The target is an Agenet domain-containing protein from Solanaceae.

Target sequence: MSRSLQIGSNQRDRNEFSATPSIKNGNALRIINEYEKGDEVEVASQELGFIGSYYAATIICSTGDDYYRIKYKTLLTDDESEPLEDVFSAPEIRPVPPHQHETMSENGFRLYDMVDVFDNDGWWFGFISAKVGDEYYVYFPTTADNIAYPPHALRFHQEWSNGKWIFLPRQGKIFNLY

Starting minibinder: MSKEEKKKEILKKIRKSAKKLKKLFKENGFSVEMEEAVDEMLKYAEKNKDNLDALDGALEILEYYEEQVKKLEEEEKQ

All structures and outcomes here are computed predictions, and none has been checked in the lab.

According to the prediction, the first candidate, I61F/Y65L, makes the binder far worse at holding the target. Both replacements sit in the binder's third helix, where Ile61 rests against the target's Tyr112 and Arg170, and Tyr65 against its Met114 and Leu168. Afterward the binder shifts: Phe61 meets target Tyr112 and Phe127, while Leu65 reaches only Phe127. Moving the aromatic bulk along the helix may spoil the fit, though neither replacement can be blamed alone.

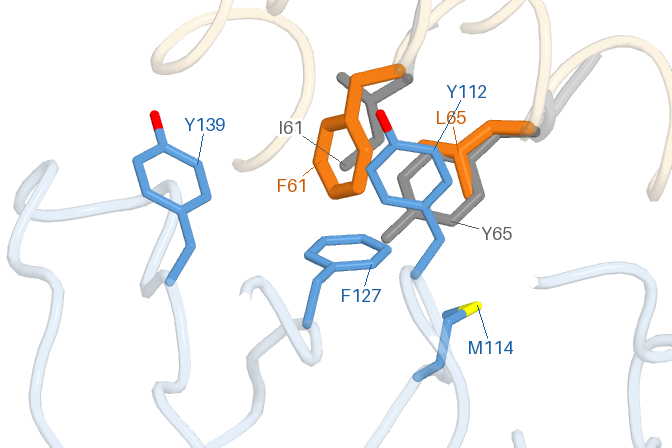
I61F/Y65L with the old binder laid onto the new pose, showing old side chains in gray, new ones in orange and target Tyr112, Met114 and Phe127 in blue. These views use one predicted model apiece and draw its polar contacts as dashes; some don't hold up in repeat predictions, and the text doesn't count them.

If the binder takes on Y65E, its engagement with the target will likely be badly impaired. The original tyrosine lies against target Met114 and Leu168, but with glutamate there is no reliable bound arrangement. A plausible reason is that a negative charge is costly to bury among such greasy side chains.

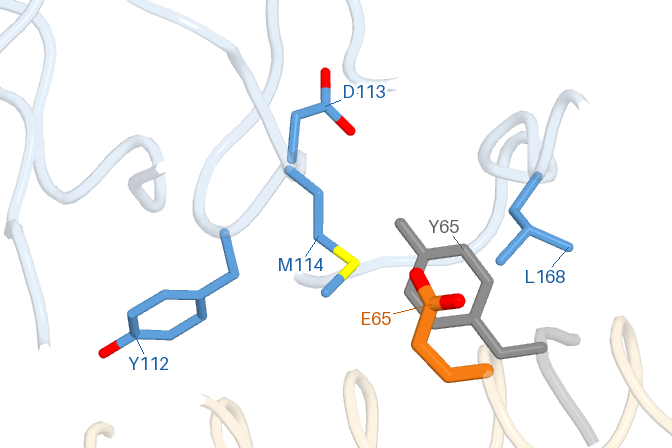
Y65E beside target Tyr112, Asp113, Met114 and Leu168.

Against the target, the E40K/L72H form is predicted to perform far worse than the starting design. Binder Glu40, in the second helix, hydrogen bonds to target Tyr139 and touches Phe127 and Pro141, while binder Leu72, in the third, leans on target Ile166. This candidate cannot be placed with confidence. The charge reversal, the more polar side chain at 72, or both could be responsible.

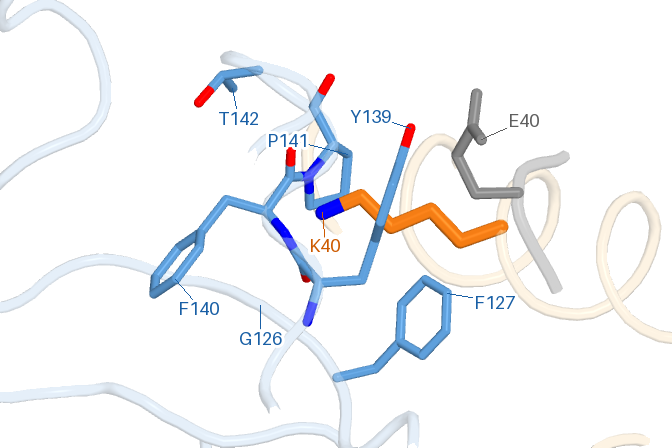
E40K laid onto the earlier design's pose, near target Phe127, Tyr139 and Pro141.

So here's the deal with the M34Y variant: it is predicted to bind the target worse. Met34, in the binder's second helix, nestles among target Met114, Phe125, His157 and Glu159. Tyrosine keeps most of that packing and adds hydrogen bonds to His157 and Glu159. However, the binder shifts, and its nearby loop loses hydrogen bonds to target Ser161 and Glu159. The rigid ring seems to fit only at its neighbors' expense.

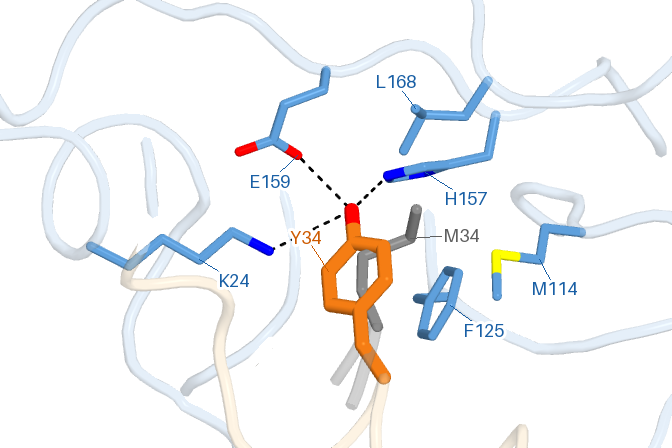
M34Y among target Met114, Phe125, His157 and Glu159.

If you make M41L/I61N in this binder, predicted binding goes down. In the second helix, Leu41 keeps the methionine's contacts with target Tyr112 and Phe127 but no longer reaches Met114. Binder Asn61 still touches target Tyr112 and Arg170, now with a polar amide in place of hydrocarbon. Either change could outweigh the hydrogen bond that binder Tyr65 gains to the backbone of target Met114.

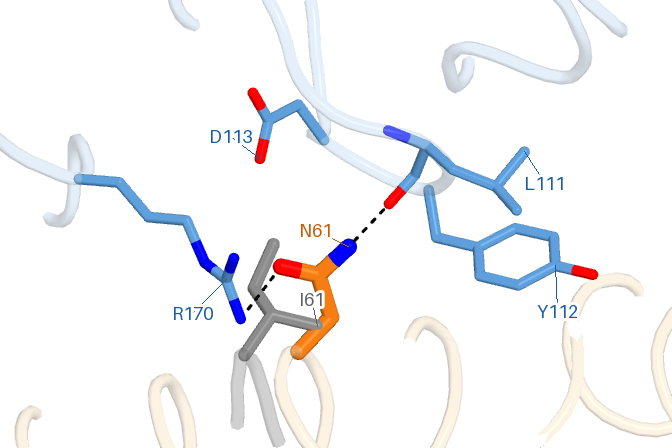
I61N beside target Leu111, Tyr112, Asp113 and Arg170.

With S31D, the binder is expected to bind less tightly. Its Ser31, in the loop between the first two helices, hydrogen bonds to target Glu159 through both backbone and side chain. Aspartate instead puts a negative charge next to that negative glutamate. Repulsion probably explains why the binder shifts, losing hydrogen bonds to target Ser161 and Pro169 as well.

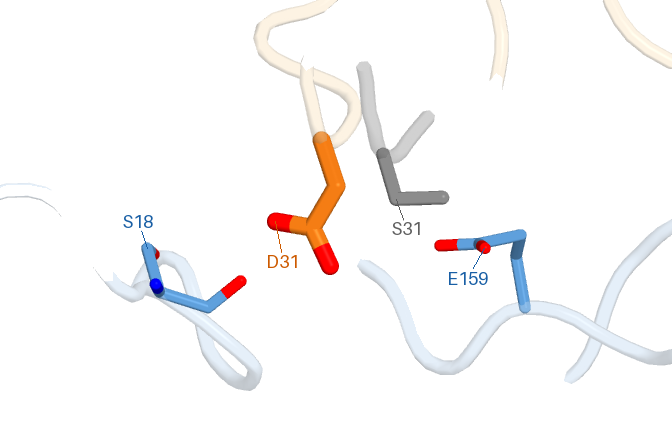
S31D near target Ser18 and Glu159.

According to the prediction, M41Y/Y65L makes the binder far worse at holding the target. Binder Met41 and Tyr65 both normally touch target Met114, and with the pair replaced, no dependable pose emerges. Crowding at 41 and loss of the ring at 65 are reasonable suspects, but there are no new contacts to check them against.

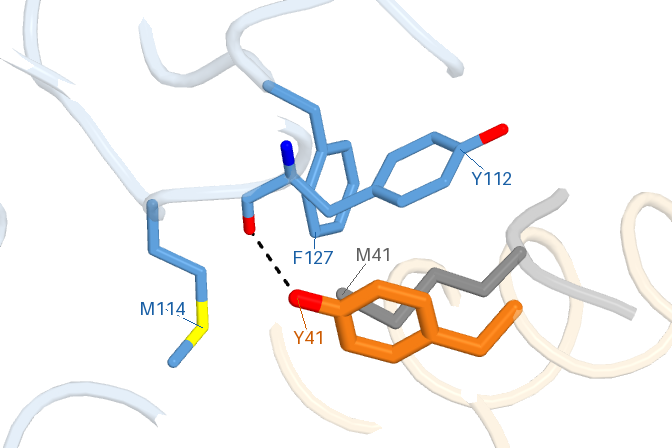
M41Y with target Tyr112, Met114 and Phe127.

If the binder takes on S31K, its engagement with the target will likely be enhanced. Lysine gives up the serine's hydrogen bonds to target Glu159 and lies against that residue instead, while binder Phe30 and Met34 pick up target Phe167. A few contacts elsewhere drop away. No salt bridge appears, but the contrast with aspartate suggests that this acidic spot prefers a positive neighbor. S31K carries forward as the best design so far.

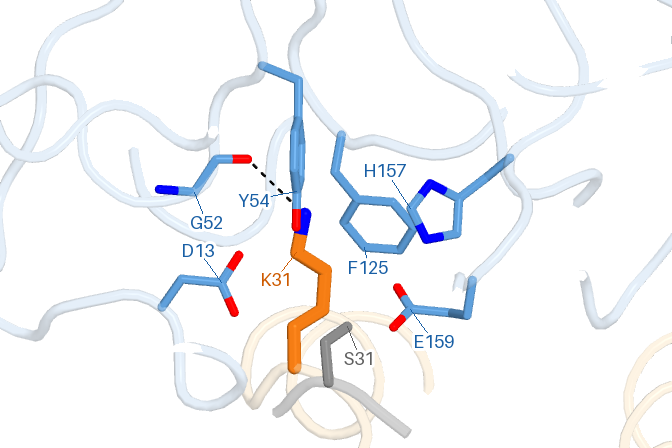
S31K near target Tyr54, Phe125, His157 and Glu159.

Against the target, the I61A form is predicted to perform worse than the best design so far. Binder Ile61 presses on target Tyr112, whereas alanine only grazes Tyr112 and Arg170. Position 61 changes alone here, which makes the lesson cleaner: a methyl group is apparently too small to cover this aromatic surface.

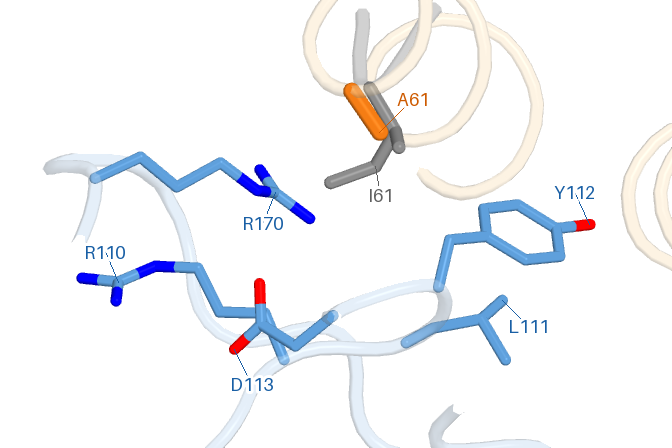
I61A beside target Arg110, Tyr112 and Arg170.

So here's the deal with the Y44L variant: in the model, it binds the target about the same. Tyr44, in the binder's second helix, currently rests on target Tyr112. Leucine keeps that contact and also touches Ser129, suggesting that a nonpolar side chain can do this job without a ring. With no clear gain, the tyrosine stays.

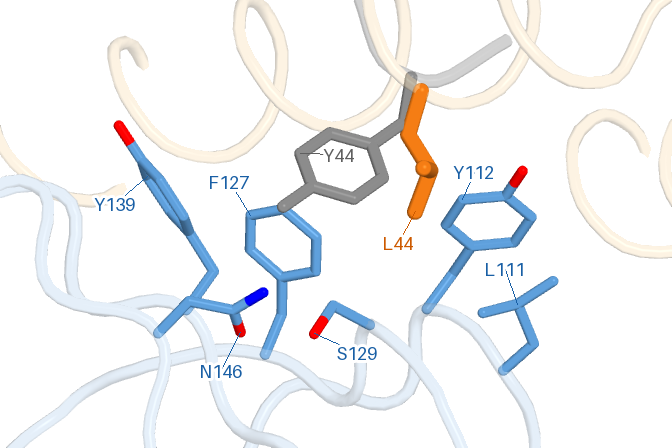
Y44L near target Tyr112, Phe127, Ser129 and Tyr139.

If you make Y44W in this binder, predicted binding stays put. The larger ring spreads beyond target Tyr112 to Phe127, Ser129 and Tyr139. Meanwhile, binder Glu40 regains a contact with target Pro141, and binder Ala37 loses one with target Phe127. The contacts don't explain why the broader coverage brings no benefit, and the replacement is not kept.

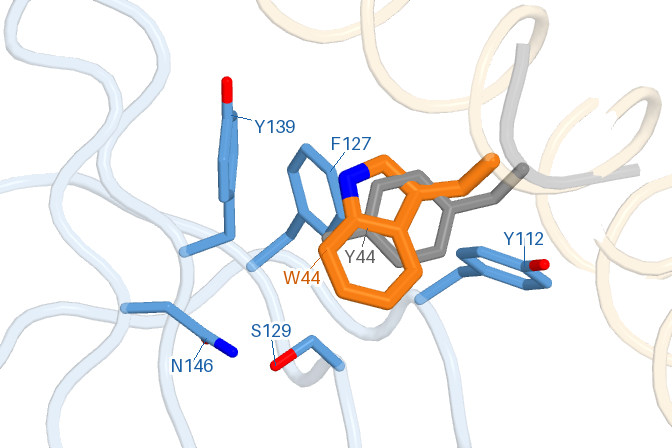
Y44W with target Tyr112, Phe127, Ser129 and Tyr139.

With E33L/G57E, the binder is expected to bind more tightly. In the second helix, Leu33 keeps the glutamate's contacts with target Phe125 and Thr142 and adds Pro141, a largely nonpolar patch that should suit leucine. In the third, Gly57 hardly reaches target Tyr112, whereas Glu57 forms a salt bridge with target Arg110 and lies against Leu111 and Leu177. Elsewhere, binder Lys31 gains a hydrogen bond to target Tyr54. This candidate cannot divide the credit between its replacements, and both join S31K in the best design so far.

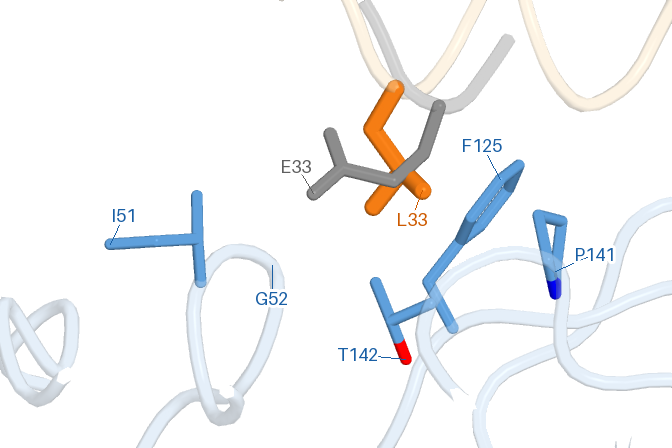
E33L beside target Phe125, Pro141 and Thr142.

According to the prediction, M41L makes the binder far worse at holding the target. Binder Met41 spans target Tyr112, Met114 and Phe127, and the leucine version finds no convincing placement. Leucine also missed Met114 in the earlier M41L/I61N candidate, so methionine's reach and flexibility may be what this site needs. A seemingly conservative replacement can be very costly.

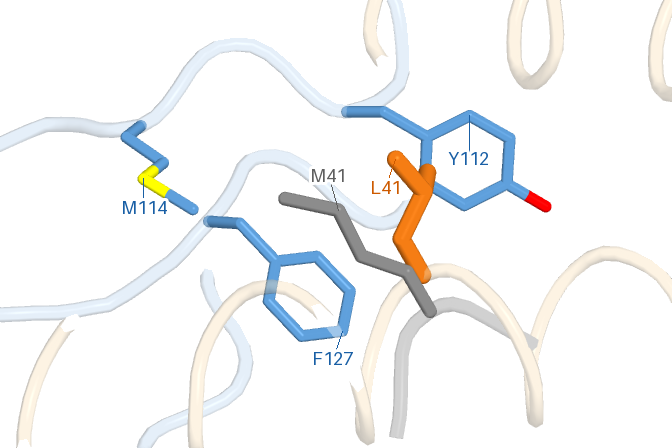
M41L laid onto the earlier design's pose, with target Tyr112, Met114 and Phe127.

If the binder takes on E40Y, its engagement with the target will likely be impaired. Tyrosine stays against target Phe127 but trades the glutamate's packing and hydrogen bond with Tyr139 for packing on Pro141 and a bond to its backbone. Binder Tyr44 also loses a hydrogen bond to target Asn146. The link to Tyr139 appears to be worth more than its substitute, which would also fit the E40K/L72H result.

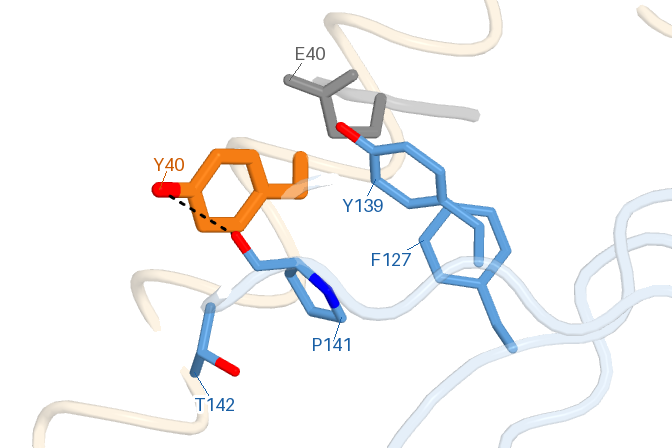
E40Y near target Phe127, Tyr139, Pro141 and Thr142.

Against the target, the E57S form is predicted to perform far worse than the best design so far. Serine touches target Tyr112 but gives up the salt bridge to Arg110 and the contacts with Leu111 and Leu177. Farther away, binder Lys31 loses its bond to target Tyr54. Because Leu33 is still present, this suggests that the long, acidic side chain at 57 matters in its own right.

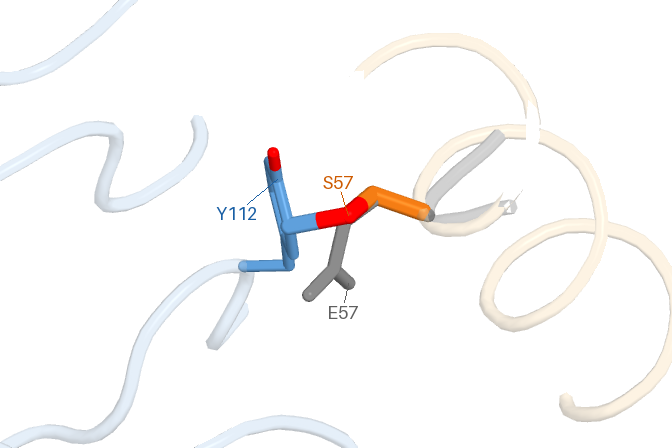
E57S beside target Tyr112, with the old binder laid onto the new pose.

So here's the deal with the Y44M variant: it is predicted to bind the target better. By now binder Tyr44 touches target Tyr112, Phe127, Ser129 and Tyr139, and methionine keeps them all while dropping the hydrogen bond to Asn146. Binder Met34 regains target His157, and binder Ala45 loses a backbone bond to target Tyr112. These contacts don't readily explain the gain, though a flexible, unbranched chain may settle more comfortably here. Y44M is carried forward.

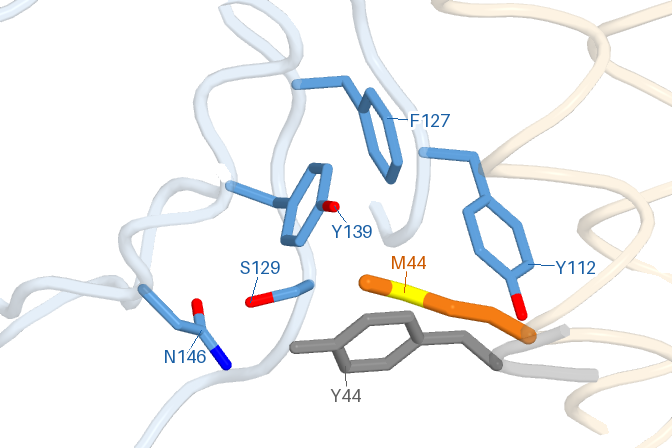
Y44M among target Tyr112, Phe127, Ser129, Tyr139 and Asn146.

If you make Y65H in this binder, computed binding stays about where it is. Histidine preserves the tyrosine's packing against target Met114 and Phe167 but lacks its hydrogen bond to the Met114 backbone. Set beside the glutamate and leucine candidates, this hints that a flat ring matters more than that bond. The best design so far keeps its tyrosine.

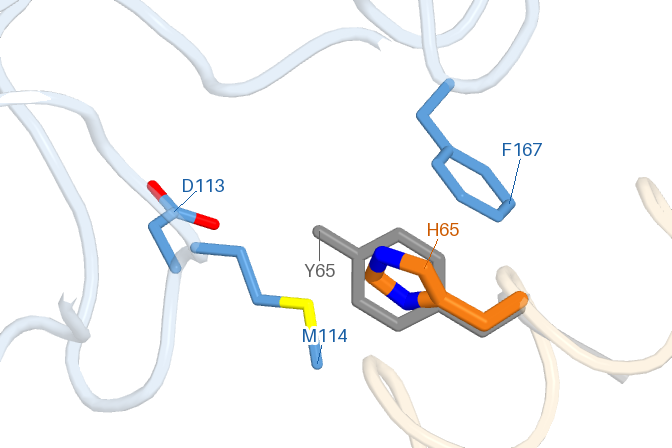
Y65H beside target Asp113, Met114 and Phe167.

With E76D, the binder is expected to bind about as tightly. Near the end of its third helix, Glu76 both touches and hydrogen bonds to target Asn162. The shorter aspartate keeps the bond and loses the packing, which seems to matter little at this edge of the interface. The replacement is not adopted.

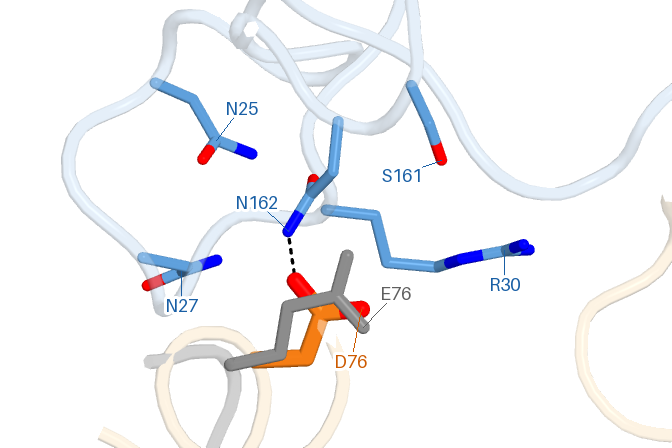
E76D near target Ser161 and Asn162.

The best design overall carries S31K/E33L/Y44M/G57E. It has a confidently modelled interface and is predicted to bind far better than the starting design.

Final sequence: MSKEEKKKEILKKIRKSAKKLKKLFKENGFKVLMEEAVDEMLKMAEKNKDNLDALDEALEILEYYEEQVKKLEEEEKQ

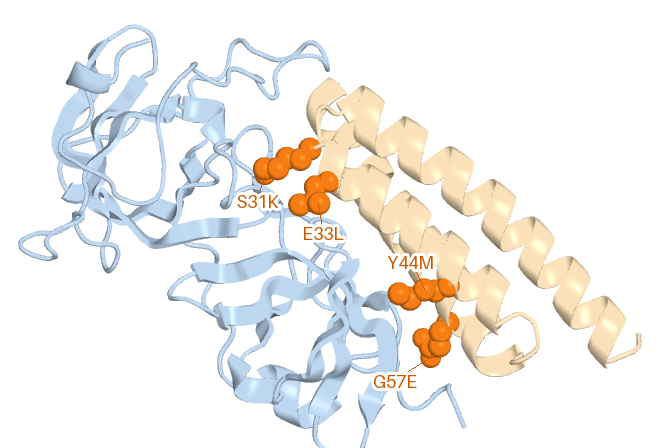
The whole final complex, with the target in pale blue, the binder in pale orange and the side chains that differ from the start as orange spheres.

So what does this target want? The predictions favor well-fitted nonpolar side chains over its Tyr112, Met114, Phe125, Phe127 and Phe167. On the binder, that means flexible methionines at 34, 41 and 44, isoleucine's bulk at 61, and a ring at 65, either tyrosine or histidine. Leucine at 33 fits this picture, although its contribution is never isolated.

Around that core, the predictions favor matching polar partners: binder Glu57 for target Arg110, binder Glu40 for target Tyr139, and binder Lys31 near target Glu159 and Tyr54. Binder position 44 tolerates several large side chains, and 76 accepts either acid. The things to avoid on the binder are a negative charge at 31 or 65, tyrosine at 34 or 40, a much smaller side chain at 57 or 61, and even the modest step from methionine to leucine at 41.